Target: RNA polymerase-binding transcription factor DksA.

Target sequence: MTEQELLAQPDAAYMDEAQQDFFRDLLLRQRQELQARIEGEFGELRDLERPSDEADLASREEQRQWQLRLLEREKKLLDKIDEALERLARGDYGWCQETGEPIGLRRLLLRPTATLCIEAKERQEKRERHVRHN

Starting binder sequence: MSEEYKKAMKAFLDFLDSDDPEIQEKAIKAIQSEDFIDGLLSPEARKRYEKLKELIKINLGASPEYQEMIDKEFEAVEKKVKERQ

This is the structural model for those sequences.
């Protein structure tokens, strides 16, 4: 099923079996790509630890630290993908965790790992900025 | 790497975590700045930018509207880099 066909479906079909299959396939594809990236980047990190003919150890340490920050973000996304797949398995995928309302197909096409509708997400981001300033 | 490049890369990463239009606007403006474009002439900075571009595309799912918008921004960056080469 294409994205255009998905969006043309009536509201009553929201998160029916076909729509769930669409997002499951999308999330599995994302997971596979991301996992391959993480594996390759662990290999690169291991290579940065080896003695080499490089002359600048401070530069190697800076590259290592950047690589670790990238890996951390990728692991966070991988965890979100796994949580979304788990929500699909439970039948909870596509519904806002705060309000119970539909997250919406267009929002999920943009961010398949979303757990909040846009209004609830905006409230969460506002709370987080307020707490940091305080 | 320059402080402006580091700021732009951080804004790019914040874009991954936020639906706030202000944060998204800042990220888009940051990658269009002259200092960021100059930074991409460095091979290591270029490698990091390419890795983050691909991570953003993985994170954006299947939305053609946002993929097209983001691709246009990336194409604009590439045009500016070529003009400096």
């Amino acid at each position: 099923m294409t994205e255009q066909e998905l969006l043309a479906q009536p509201d009553a079909a929201y998160m029916d079996e076909a729509q769930q299959d669409f997002f499951r396939d999308l999330l599995l594809r994302q997971r596979q790509e991301l996992q391959a990236r993480i594996e390759g980047e662990f290999g690169e990190l291991r290579d940065l630890e080896r003695p080499s003919d490089e002359a600048d150890l401070a530069s190697r340490e800076e590259q290592r630290q950047w690589q670790l920050r990238l890996l951390e973000r990728e692991k966070k996304l991988l965890d979100k993908i796994d949580e979304a797949l788990e929500r699909l398995a439970r039948g909870d995928y596509g519904w806002c965790q705060e309000t119970g309302e539909p997250i919406g197909l267009r929002r999920l096409l943009l961010r398949p790992t979303a757990t909040l509708c846009i209004e609830a997400k905006e409230r969460q981001e506002k709370r987080e900025r307020h707490v940091r300033h305080n | 790497m320059s402080e402006e490049y580091k700021k732009a890369m951080k804004a790019f990463l914040d874009f991954l975590d936020s639906d706030d239009p202000e944060i998204q606007e800042k990220a888009i403006k940051a990658i269009q700045s002259e200092d960021f474009i100059d930074g991409l002439l460095s091979p290591e900075a270029r490698k990091r930018y390419e890795k983050l571009k691909e991570l953003i595309k993985i994170n954006l799912g299947a939305s053609p509207e946002y993929q097209e918008m983001i691709d246009k921004e990336f194409e604009a960056v590439e045009k500016k880099v070529k003009e400096r080469q």

Every structure and binding outcome described here is a computer estimate drawn from modelled interfaces, and none of it has been measured.

## Design 1: L13F, S18A, E44K, N59D

The starting design is the first incumbent, meaning the best so far. Design 1 makes four swaps in the binder: L13F in helix 1, S18A in the loop after it, and E44K and N59D in helix 4. Predicted affinity stays about level, so the incumbent is kept.

Binder L13 packs on target R73, and F13 reaches R69 as well. A18 keeps its backbone hydrogen bond to target R111 but loses the bond S18 makes to E125. K44 trades packing on target Q63 for a salt bridge with E62. D59 still packs on L77 and adds a salt bridge with R111, as expected when an acid sits near an arginine. Gains and losses may roughly cancel.

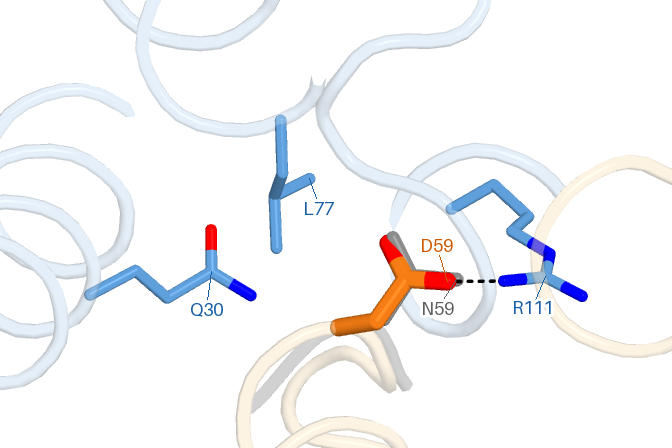
Close-up of N59D, with the old side chain in gray, the new one in orange and target residues Q30, L77 and R111 in blue. Each close-up shows one of several predicted models, with close polar atoms joined by dashes; the text goes by what most predictions agree on, which may be fewer bonds.

## Design 2: L13M, L60H

Two swaps are made on the starting design: L13M in helix 1 and L60H near the end of helix 4. Design 2 outperforms the incumbent in silico and replaces it, so M13 and H60 are carried forward.

M13 keeps the packing on target R73, and its backbone now also hydrogen-bonds that arginine. At position 60, leucine's packing on target L110 gives way to light contact with L109, L110 and R111. Nearby, binder A62 now packs on L109. One inference is that flexible, nonpolar methionine suits the long side chain of R73, but the two swaps arrive together and neither can claim the gain.

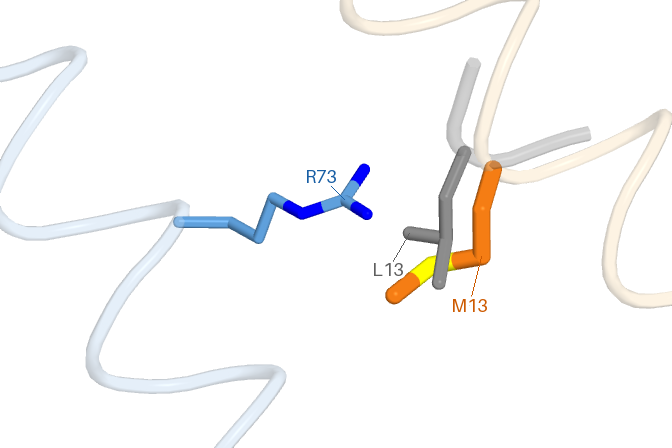
Close-up of L13M beside target residue R73.

## Design 3: E54G, L55Q

Both swaps fall in the middle of helix 4: E54G and L55Q. Design 3 ranks far lower than the incumbent, which stays in place.

In the incumbent, binder E54 only grazes target R37, while L55 packs on E74. With the two swaps, the model can no longer place the binder reliably, so there are no new contacts to read. Glycine is known to loosen helices, and glutamine is more polar than leucine; either change could contribute, but the pair cannot be separated.

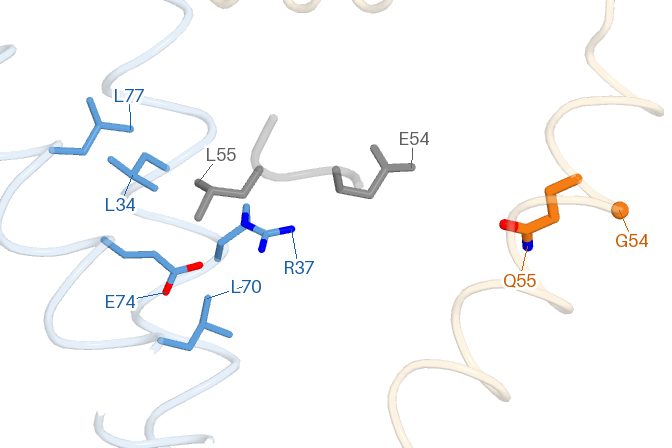
Close-up of L55Q and E54G, laid onto the earlier design's pose, with target residues L34, R37, L70, E74 and L77.

## Design 4: L16D, L52V

The swaps are L16D, at the end of helix 1, and L52V, in helix 4. This design is predicted to bind far more weakly, and the incumbent remains.

L16's backbone hydrogen-bonds target R111, and L52 packs on the aromatic ring of W66. Neither contact can be followed into the new design, because its docked position is not predicted with confidence. L16D replaces a nonpolar side chain with a charged one, while L52V only trims a nonpolar one. The first is the more drastic change, though that does not prove it is the cause.

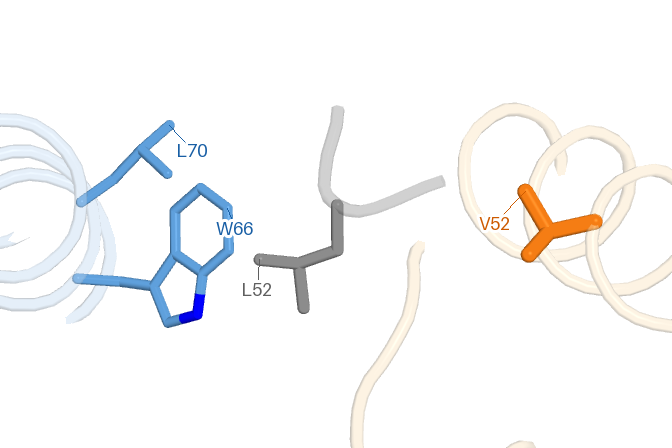
Close-up of L52V, laid onto the earlier design's pose, with target residues W66 and L70.

## Design 5: K10E, K51Q, E54K

Here K10E changes helix 1, while K51Q and E54K change helix 4. Predicted affinity is about the same as the incumbent's, and none of the three swaps is kept.

Binder K10 has no steady contact with the target, but E10 forms a salt bridge with R69. K51 has a salt bridge with target E44 and a hydrogen bond to Q67; Q51 gives up both, gains a hydrogen bond to W66, and keeps its backbone bond to R37 and its packing on L70. K54 packs on R37, where E54 only grazes it. The salt bridge won at position 10 may offset the one lost at position 51.

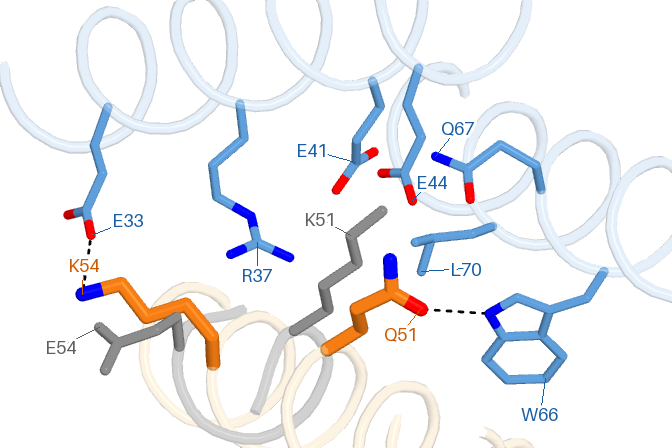
Close-up of K51Q and E54K with target residues E33, R37, E41, E44, W66, Q67 and L70.

## Design 6: D19F, R48A, I58S, E65K

Four swaps are spread across the binder: D19F in the loop after helix 1, R48A and I58S in helix 4, and E65K in helix 5. Design 6 is predicted to diminish binding severely, and the incumbent holds.

D19 forms salt bridges with target R107 and R111. R48 pairs with E62 and packs on W66, and I58 packs on Q30 and E33. E65 only touches E3 lightly. The swapped design has no dependable docked position. Phenylalanine cannot supply the negative charge that D19 offers two arginines, which is one likely weakness among several possible ones.

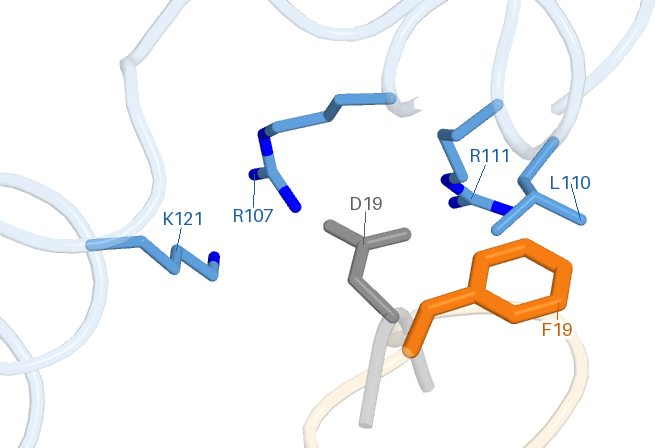
Close-up of D19F with target residues R107, L110, R111 and K121.

## Design 7: F15E, E54L, I58L

F15E alters helix 1, and E54L and I58L alter helix 4. Design 7 underperforms the incumbent by a wide margin in silico, so all three swaps are dropped.

Binder F15 and E54 make only light contact with target R111 and R37, respectively. I58 does more, packing on Q30 and E33 while its backbone hydrogen-bonds Q30. The model loses its grip on the binding pose, yet the old contacts do not explain why. I58L exchanges two nonpolar side chains of similar size, so F15E and E54L are the larger chemical changes, but no swap is tested alone.

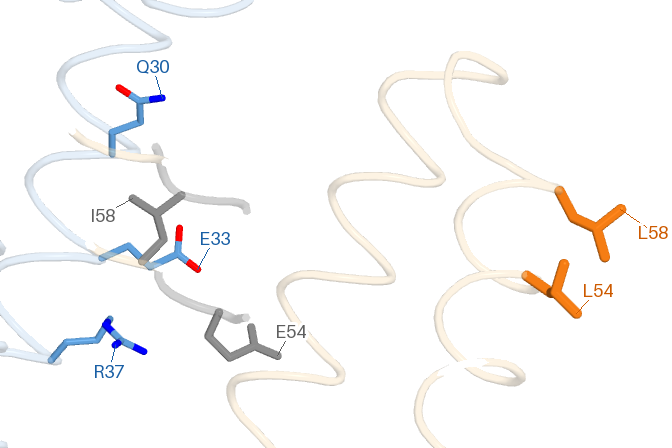
Close-up of I58L and E54L, laid onto the earlier design's pose, with target residues Q30, E33 and R37.

## Design 8: L16R, E44H, K47R, A62R

This design combines L16R in helix 1, E44H and K47R in helix 4, and A62R in the loop that follows. It ranks far lower, and the incumbent is unchanged.

Binder A62 packs on target L26 and L109, E44 packs on Q63, and K47 lightly touches E44 of the target. After the swaps, no trustworthy arrangement of the two proteins emerges. Arginine is much larger than alanine and carries a charge, so R62 may fit poorly beside two leucines. L16R also brings charge to a nonpolar position, which leaves the blame shared.

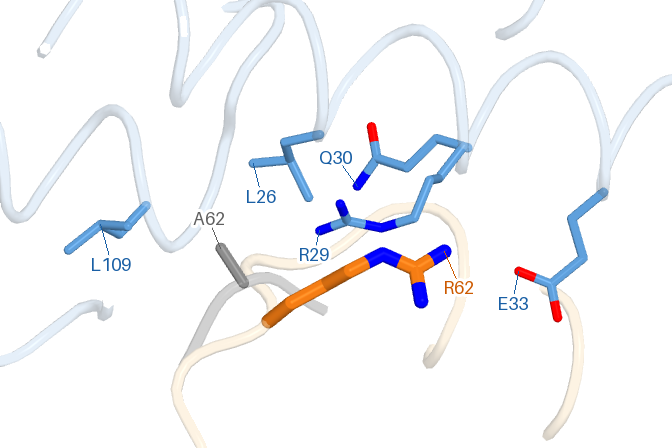
Close-up of A62R, laid onto the earlier design's pose, with target residues L26, R29, Q30, E33 and L109.

## Design 9: L16F, D17N, E44I

Two neighbors in helix 1 change, L16F and D17N, along with E44I in helix 4. Design 9 is predicted to bind more weakly than the incumbent, which stays.

This time the pose survives. F16 packs on target R73 but loses the backbone hydrogen bond L16 makes to R111. D17 forms a salt bridge with R73, while N17 barely meets it. I44 has only slight contact with Q63, where E44 packs. Asparagine has no charge to pair with arginine, so the lost salt bridge is a reasonable partial explanation.

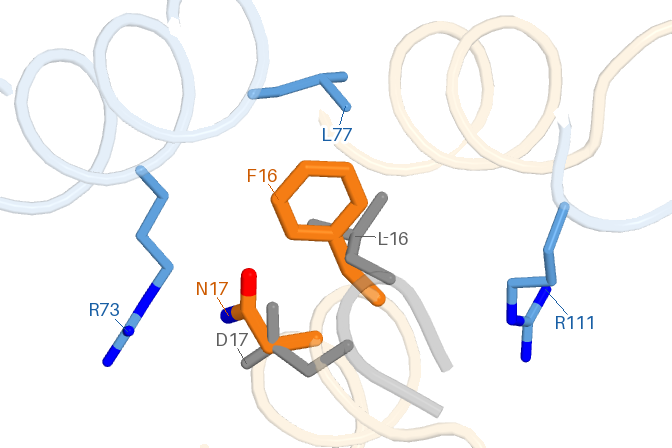
Close-up of D17N and L16F with target residues R73, L77 and R111.

## Design 10: L52F, N59Y

Both swaps put aromatic residues into helix 4: L52F and N59Y. Predicted affinity decreases sharply, and the incumbent is retained.

Binder L52 packs on target W66. N59 packs on L77 and hydrogen-bonds R111. The modelled interface does not survive in any reliable form, so the aromatic residues show no contacts that can be trusted. Both are bulkier than the residues they replace, and crowding is a plausible cause, though it could arise at either position.

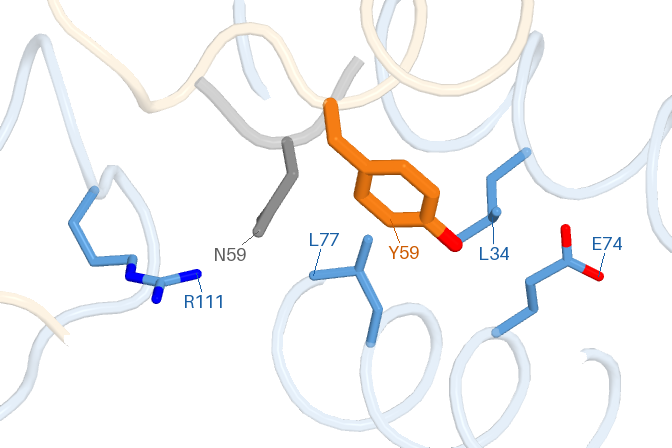
Close-up of N59Y, laid onto the earlier design's pose, with target residues L34, E74, L77 and R111.

## Design 11: E44D, E54K, N59K

All three swaps lie in helix 4: E44D, E54K and N59K. The design is predicted to bind about as tightly as the incumbent, and the swaps are not adopted.

D44 is shorter than E44 and touches target Q63 only lightly. K54 makes the same faint contact with R37 as E54. K59 still packs on L77, but it loses the hydrogen bond to R111 and sets a positive charge near that arginine. The backbone bonds from M13 to R73 and from L16 to R111 also disappear. These losses would suggest a lower rank, so the contacts do not account for the level result.

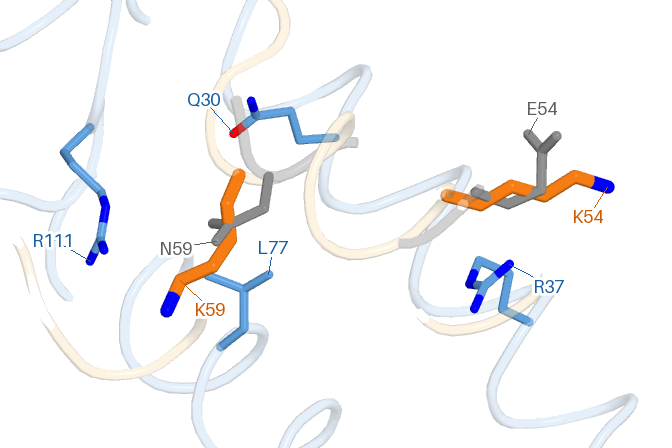
Close-up of N59K and E54K with target residues Q30, R37, L77 and R111.

## Design 12: E44Y, K47R, N59S

Helix 4 again takes every swap: E44Y, K47R and N59S. Design 12 ranks lower than the incumbent, so the incumbent stands.

Y44 still packs on target Q63, and R47 gains a salt bridge with target E44. S59 keeps its packing on L77 but loses the hydrogen bond to R111, and M13's backbone bond to R73 is gone too. The lost bond at position 59 is not a sufficient explanation, since K59 in design 11 lacks it without a drop in rank. The contacts leave this decline largely unexplained.

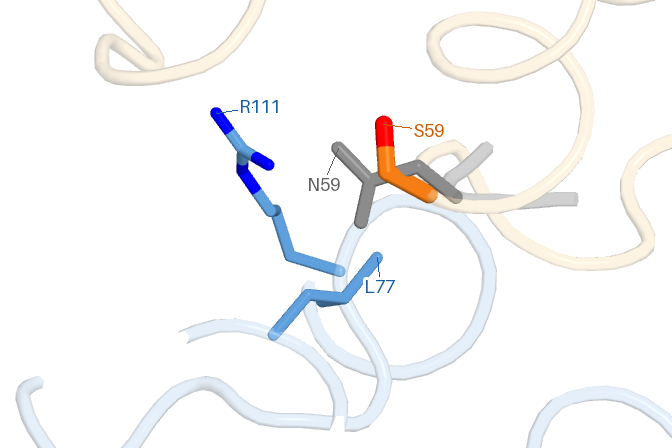
Close-up of N59S with target residues L77 and R111.

## Design 13: R48K, K51R, A62S

R48K and K51R exchange one positive residue for another in helix 4, and A62S alters the following loop. The design is predicted to bind far more weakly, and the incumbent remains.

K48 still packs on target W66 but loses the salt bridge R48 makes with E62. R51 keeps its salt bridge with target E44, its hydrogen bond to Q67 and its packing on L70, but loses its contact with W66 and its backbone bond to R37. S62 makes only light contact where A62 packs on L26 and L109. Several small losses may add up here; matching charge alone does not preserve the contacts.

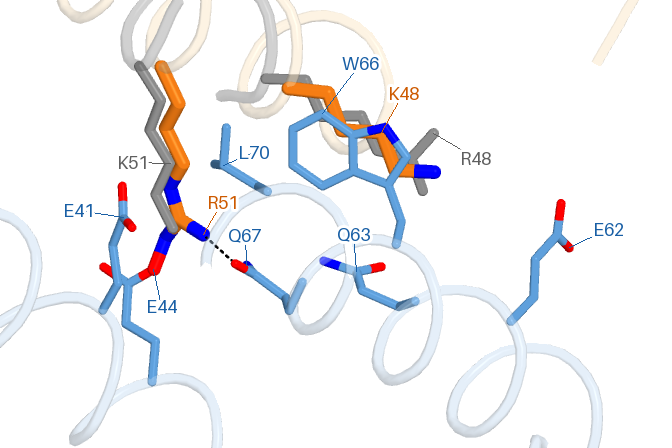
Close-up of K51R and R48K with target residues E41, E44, E62, Q63, W66, Q67 and L70.

## Design 14: Y5F, K51Q, I58L, N59A

Y5F sits in helix 1, and K51Q, I58L and N59A sit in helix 4. Design 14 is predicted to boost binding relative to the incumbent. It takes over that role, and all four swaps are carried forward.

Position 5 has no steady target contact before or after. Q51 loses the salt bridge with target E44 but hydrogen-bonds both W66 and Q67. L58 keeps the contacts of I58 with Q30 and E33 and adds packing on L34. A59 gives up the hydrogen bond to R111 and touches Q30, L77, L110 and P112 lightly. The added nonpolar contact between L58 and L34 may help, but the gain belongs to the set.

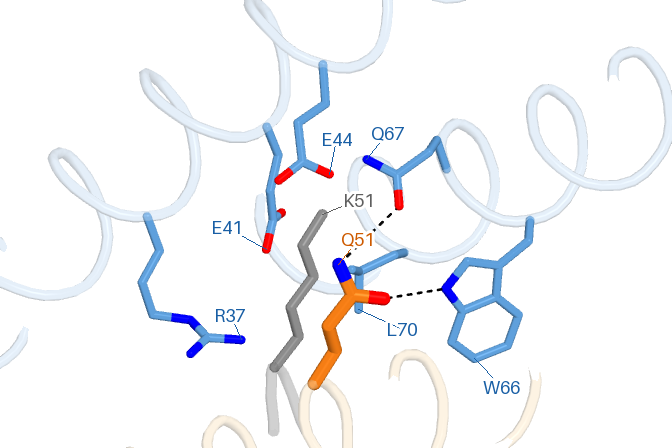
Close-up of K51Q with target residues R37, E41, E44, W66, Q67 and L70.

## Design 15: D17E, E54K, A62S

The swaps are D17E in helix 1, E54K in helix 4 and A62S in the loop after it. Design 15 ranks level with the new incumbent, and its swaps are set aside.

E17 keeps the salt bridge with target R73 and adds one with K76, consistent with its longer acidic side chain. K54 touches R37 as lightly as E54 does. S62 loses the packing on L26 and L109 but forms a backbone-to-backbone hydrogen bond with L109. G61 gains a similar bond with L110, and A59 packs on L77. Extra contacts do not translate into a better prediction here.

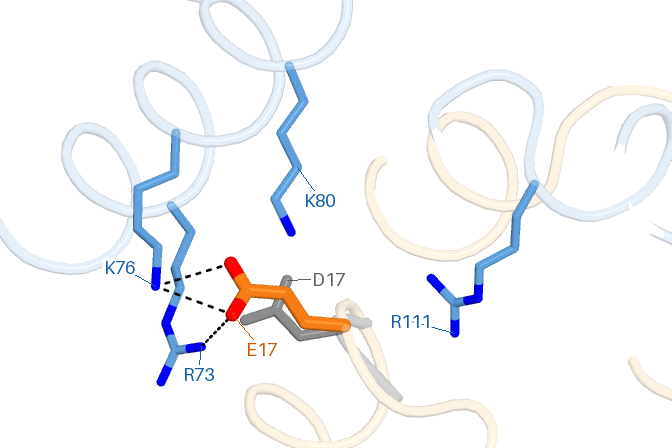
Close-up of D17E with target residues R73, K76, K80 and R111.

## Design 16: D20E, I23A, E65D

D20E is in the loop after helix 1, I23A in helix 2 and E65D in helix 5. Predicted affinity is essentially unchanged, and the incumbent stays.

D20 has a salt bridge with target R129 and a backbone hydrogen bond to E125. E20 loses both and sits near E122 and E125, where like charges should repel. A23 and D65 lose what were only light contacts, with R129 and E3 respectively. Meanwhile, binder D19 gains packing on R107. That gain may soften the losses, but the contacts do not fully explain the steady rank.

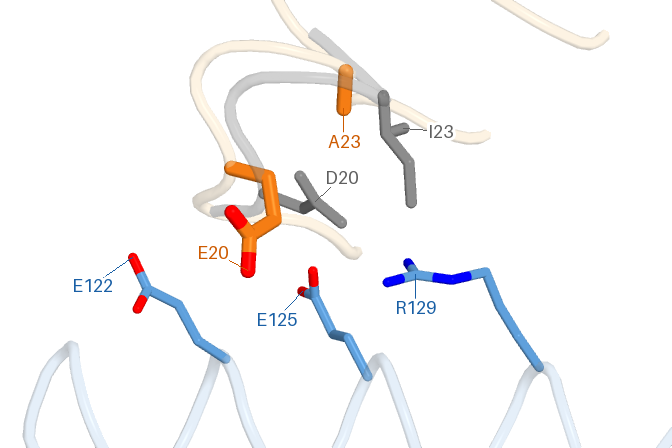
Close-up of D20E and I23A with target residues E122, E125 and R129.

## Design 17: D17E, E44V

D17E returns in helix 1, now paired with E44V in helix 4. Design 17 neither gains nor loses noticeably in predicted binding, so neither swap is kept.

E17 again forms salt bridges with target R73 and K76, and its backbone hydrogen-bonds R111. V44 loses the faint contact E44 has with Q63, but binder R48 now hydrogen-bonds that glutamine, and A59 packs on L77. Either acid can pair with R73, which fits the tolerance seen at position 17.

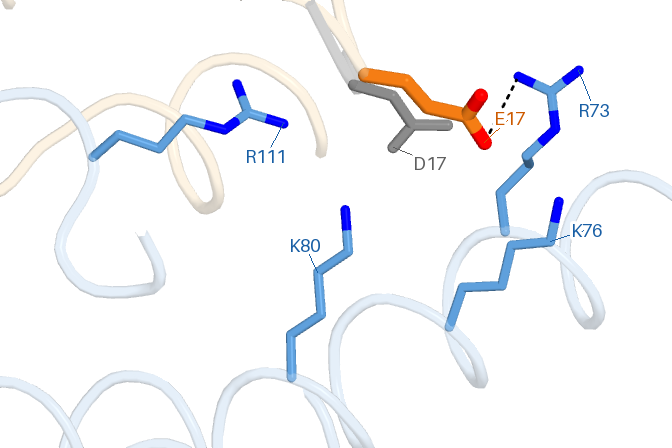
Close-up of D17E with target residues R73, K76, K80 and R111.

## Design 18: D14I, K47D, L52E, A62P

Four swaps combine: D14I in helix 1, K47D and L52E in helix 4, and A62P in the next loop. Design 18 underperforms the incumbent severely in silico, and nothing is carried forward.

Binder K47 has a salt bridge with target E44, L52 packs on W66, and A62 packs on L26 and L109. D14 makes only light contact with R73. The predicted complex loses its defined pose. K47D reverses the charge facing E44, turning likely attraction into likely repulsion, but the other swaps could matter as much.

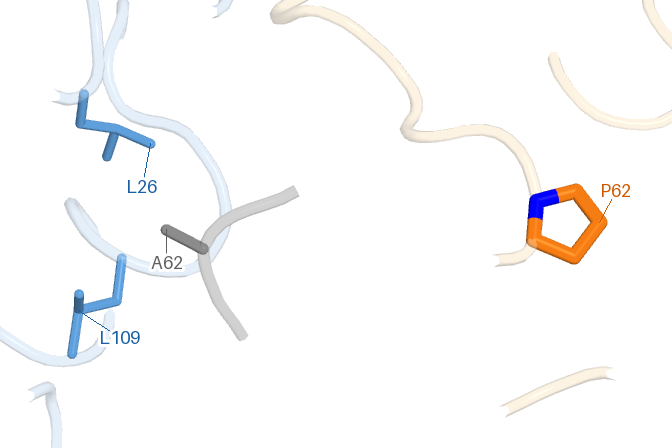
Close-up of A62P, laid onto the earlier design's pose, with target residues L26 and L109.

## Design 19: K10E, E54K, A76E

K10E lies in helix 1, E54K in helix 4 and A76E in helix 5. Design 19 is predicted to bind more tightly than the incumbent and replaces it with all three swaps.

E10 gains a salt bridge with target R69, where K10 has no steady contact. K54 packs on R37, while position 76 touches nothing steadily before or after. Binder S63 also gains packing on L110. Opposite charges at E10 and R69 offer a plausible reason for the gain, but the swaps are not separated.

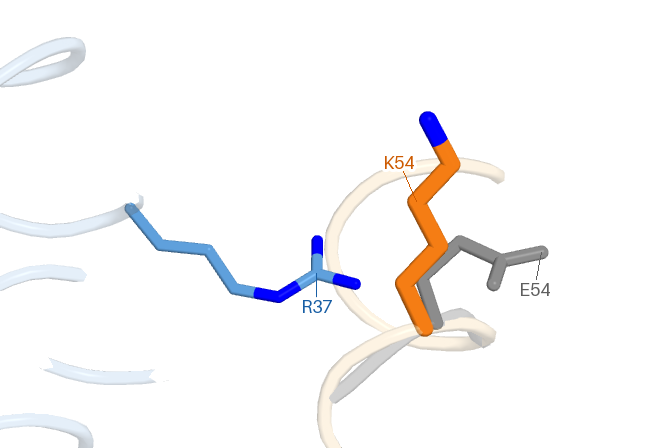
Close-up of E54K with target residue R37.

Design 19 is the overall best, and it is predicted to bind far more tightly than the starting design. It carries Y5F, K10E, L13M, K51Q, E54K, I58L, N59A, L60H and A76E.

Final binder sequence: MSEEFKKAMEAFMDFLDSDDPEIQEKAIKAIQSEDFIDGLLSPEARKRYEQLKKLIKLAHGASPEYQEMIDKEFEEVEKKVKERQ

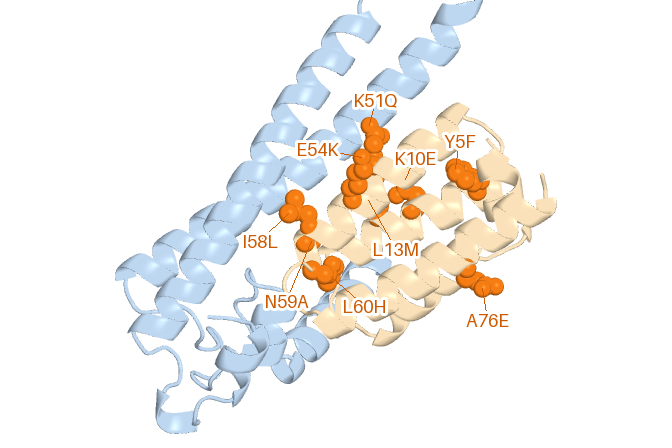
The whole final complex, with the target in pale blue, the binder in pale orange and the side chains that differ from the start as orange spheres.

## What this target wants from a binder

The predictions favor a binder whose helix 4 offers nonpolar side chains to the target. L52 packs on W66, L55 on E74, and L58 on Q30 and L34. Every design that changes L52 or L55 loses its pose, though always alongside other swaps. Leucine at 58 appears in both a collapse and a gain, so it is compatible with a good interface but no guarantee of one.

Charge matters around this core. Acids suit the target's arginines: E10 pairs with R69, D17 with R73, and D19 with R107 and R111. At position 17, glutamate holds rank twice, while uncharged asparagine appears in a weaker design. K47 faces target E44, where a positive side chain makes sense. At position 51, glutamine serves well without a charge, while arginine appears in a much weaker design.

At position 16, the predictions favor keeping leucine: aspartate, arginine and phenylalanine all occur in lower-ranked designs. Small residues look safest at 62, beside L26 and L109, although serine's record is mixed. Position 59 accepts alanine, aspartate or lysine, while tyrosine coincides with a lost pose. Position 44 is fairly tolerant.

The main things to avoid are charge or extra bulk in the nonpolar contacts, and reversed charge opposite target E44. Most swaps are tested in groups, so these are leanings to test one at a time, not rules.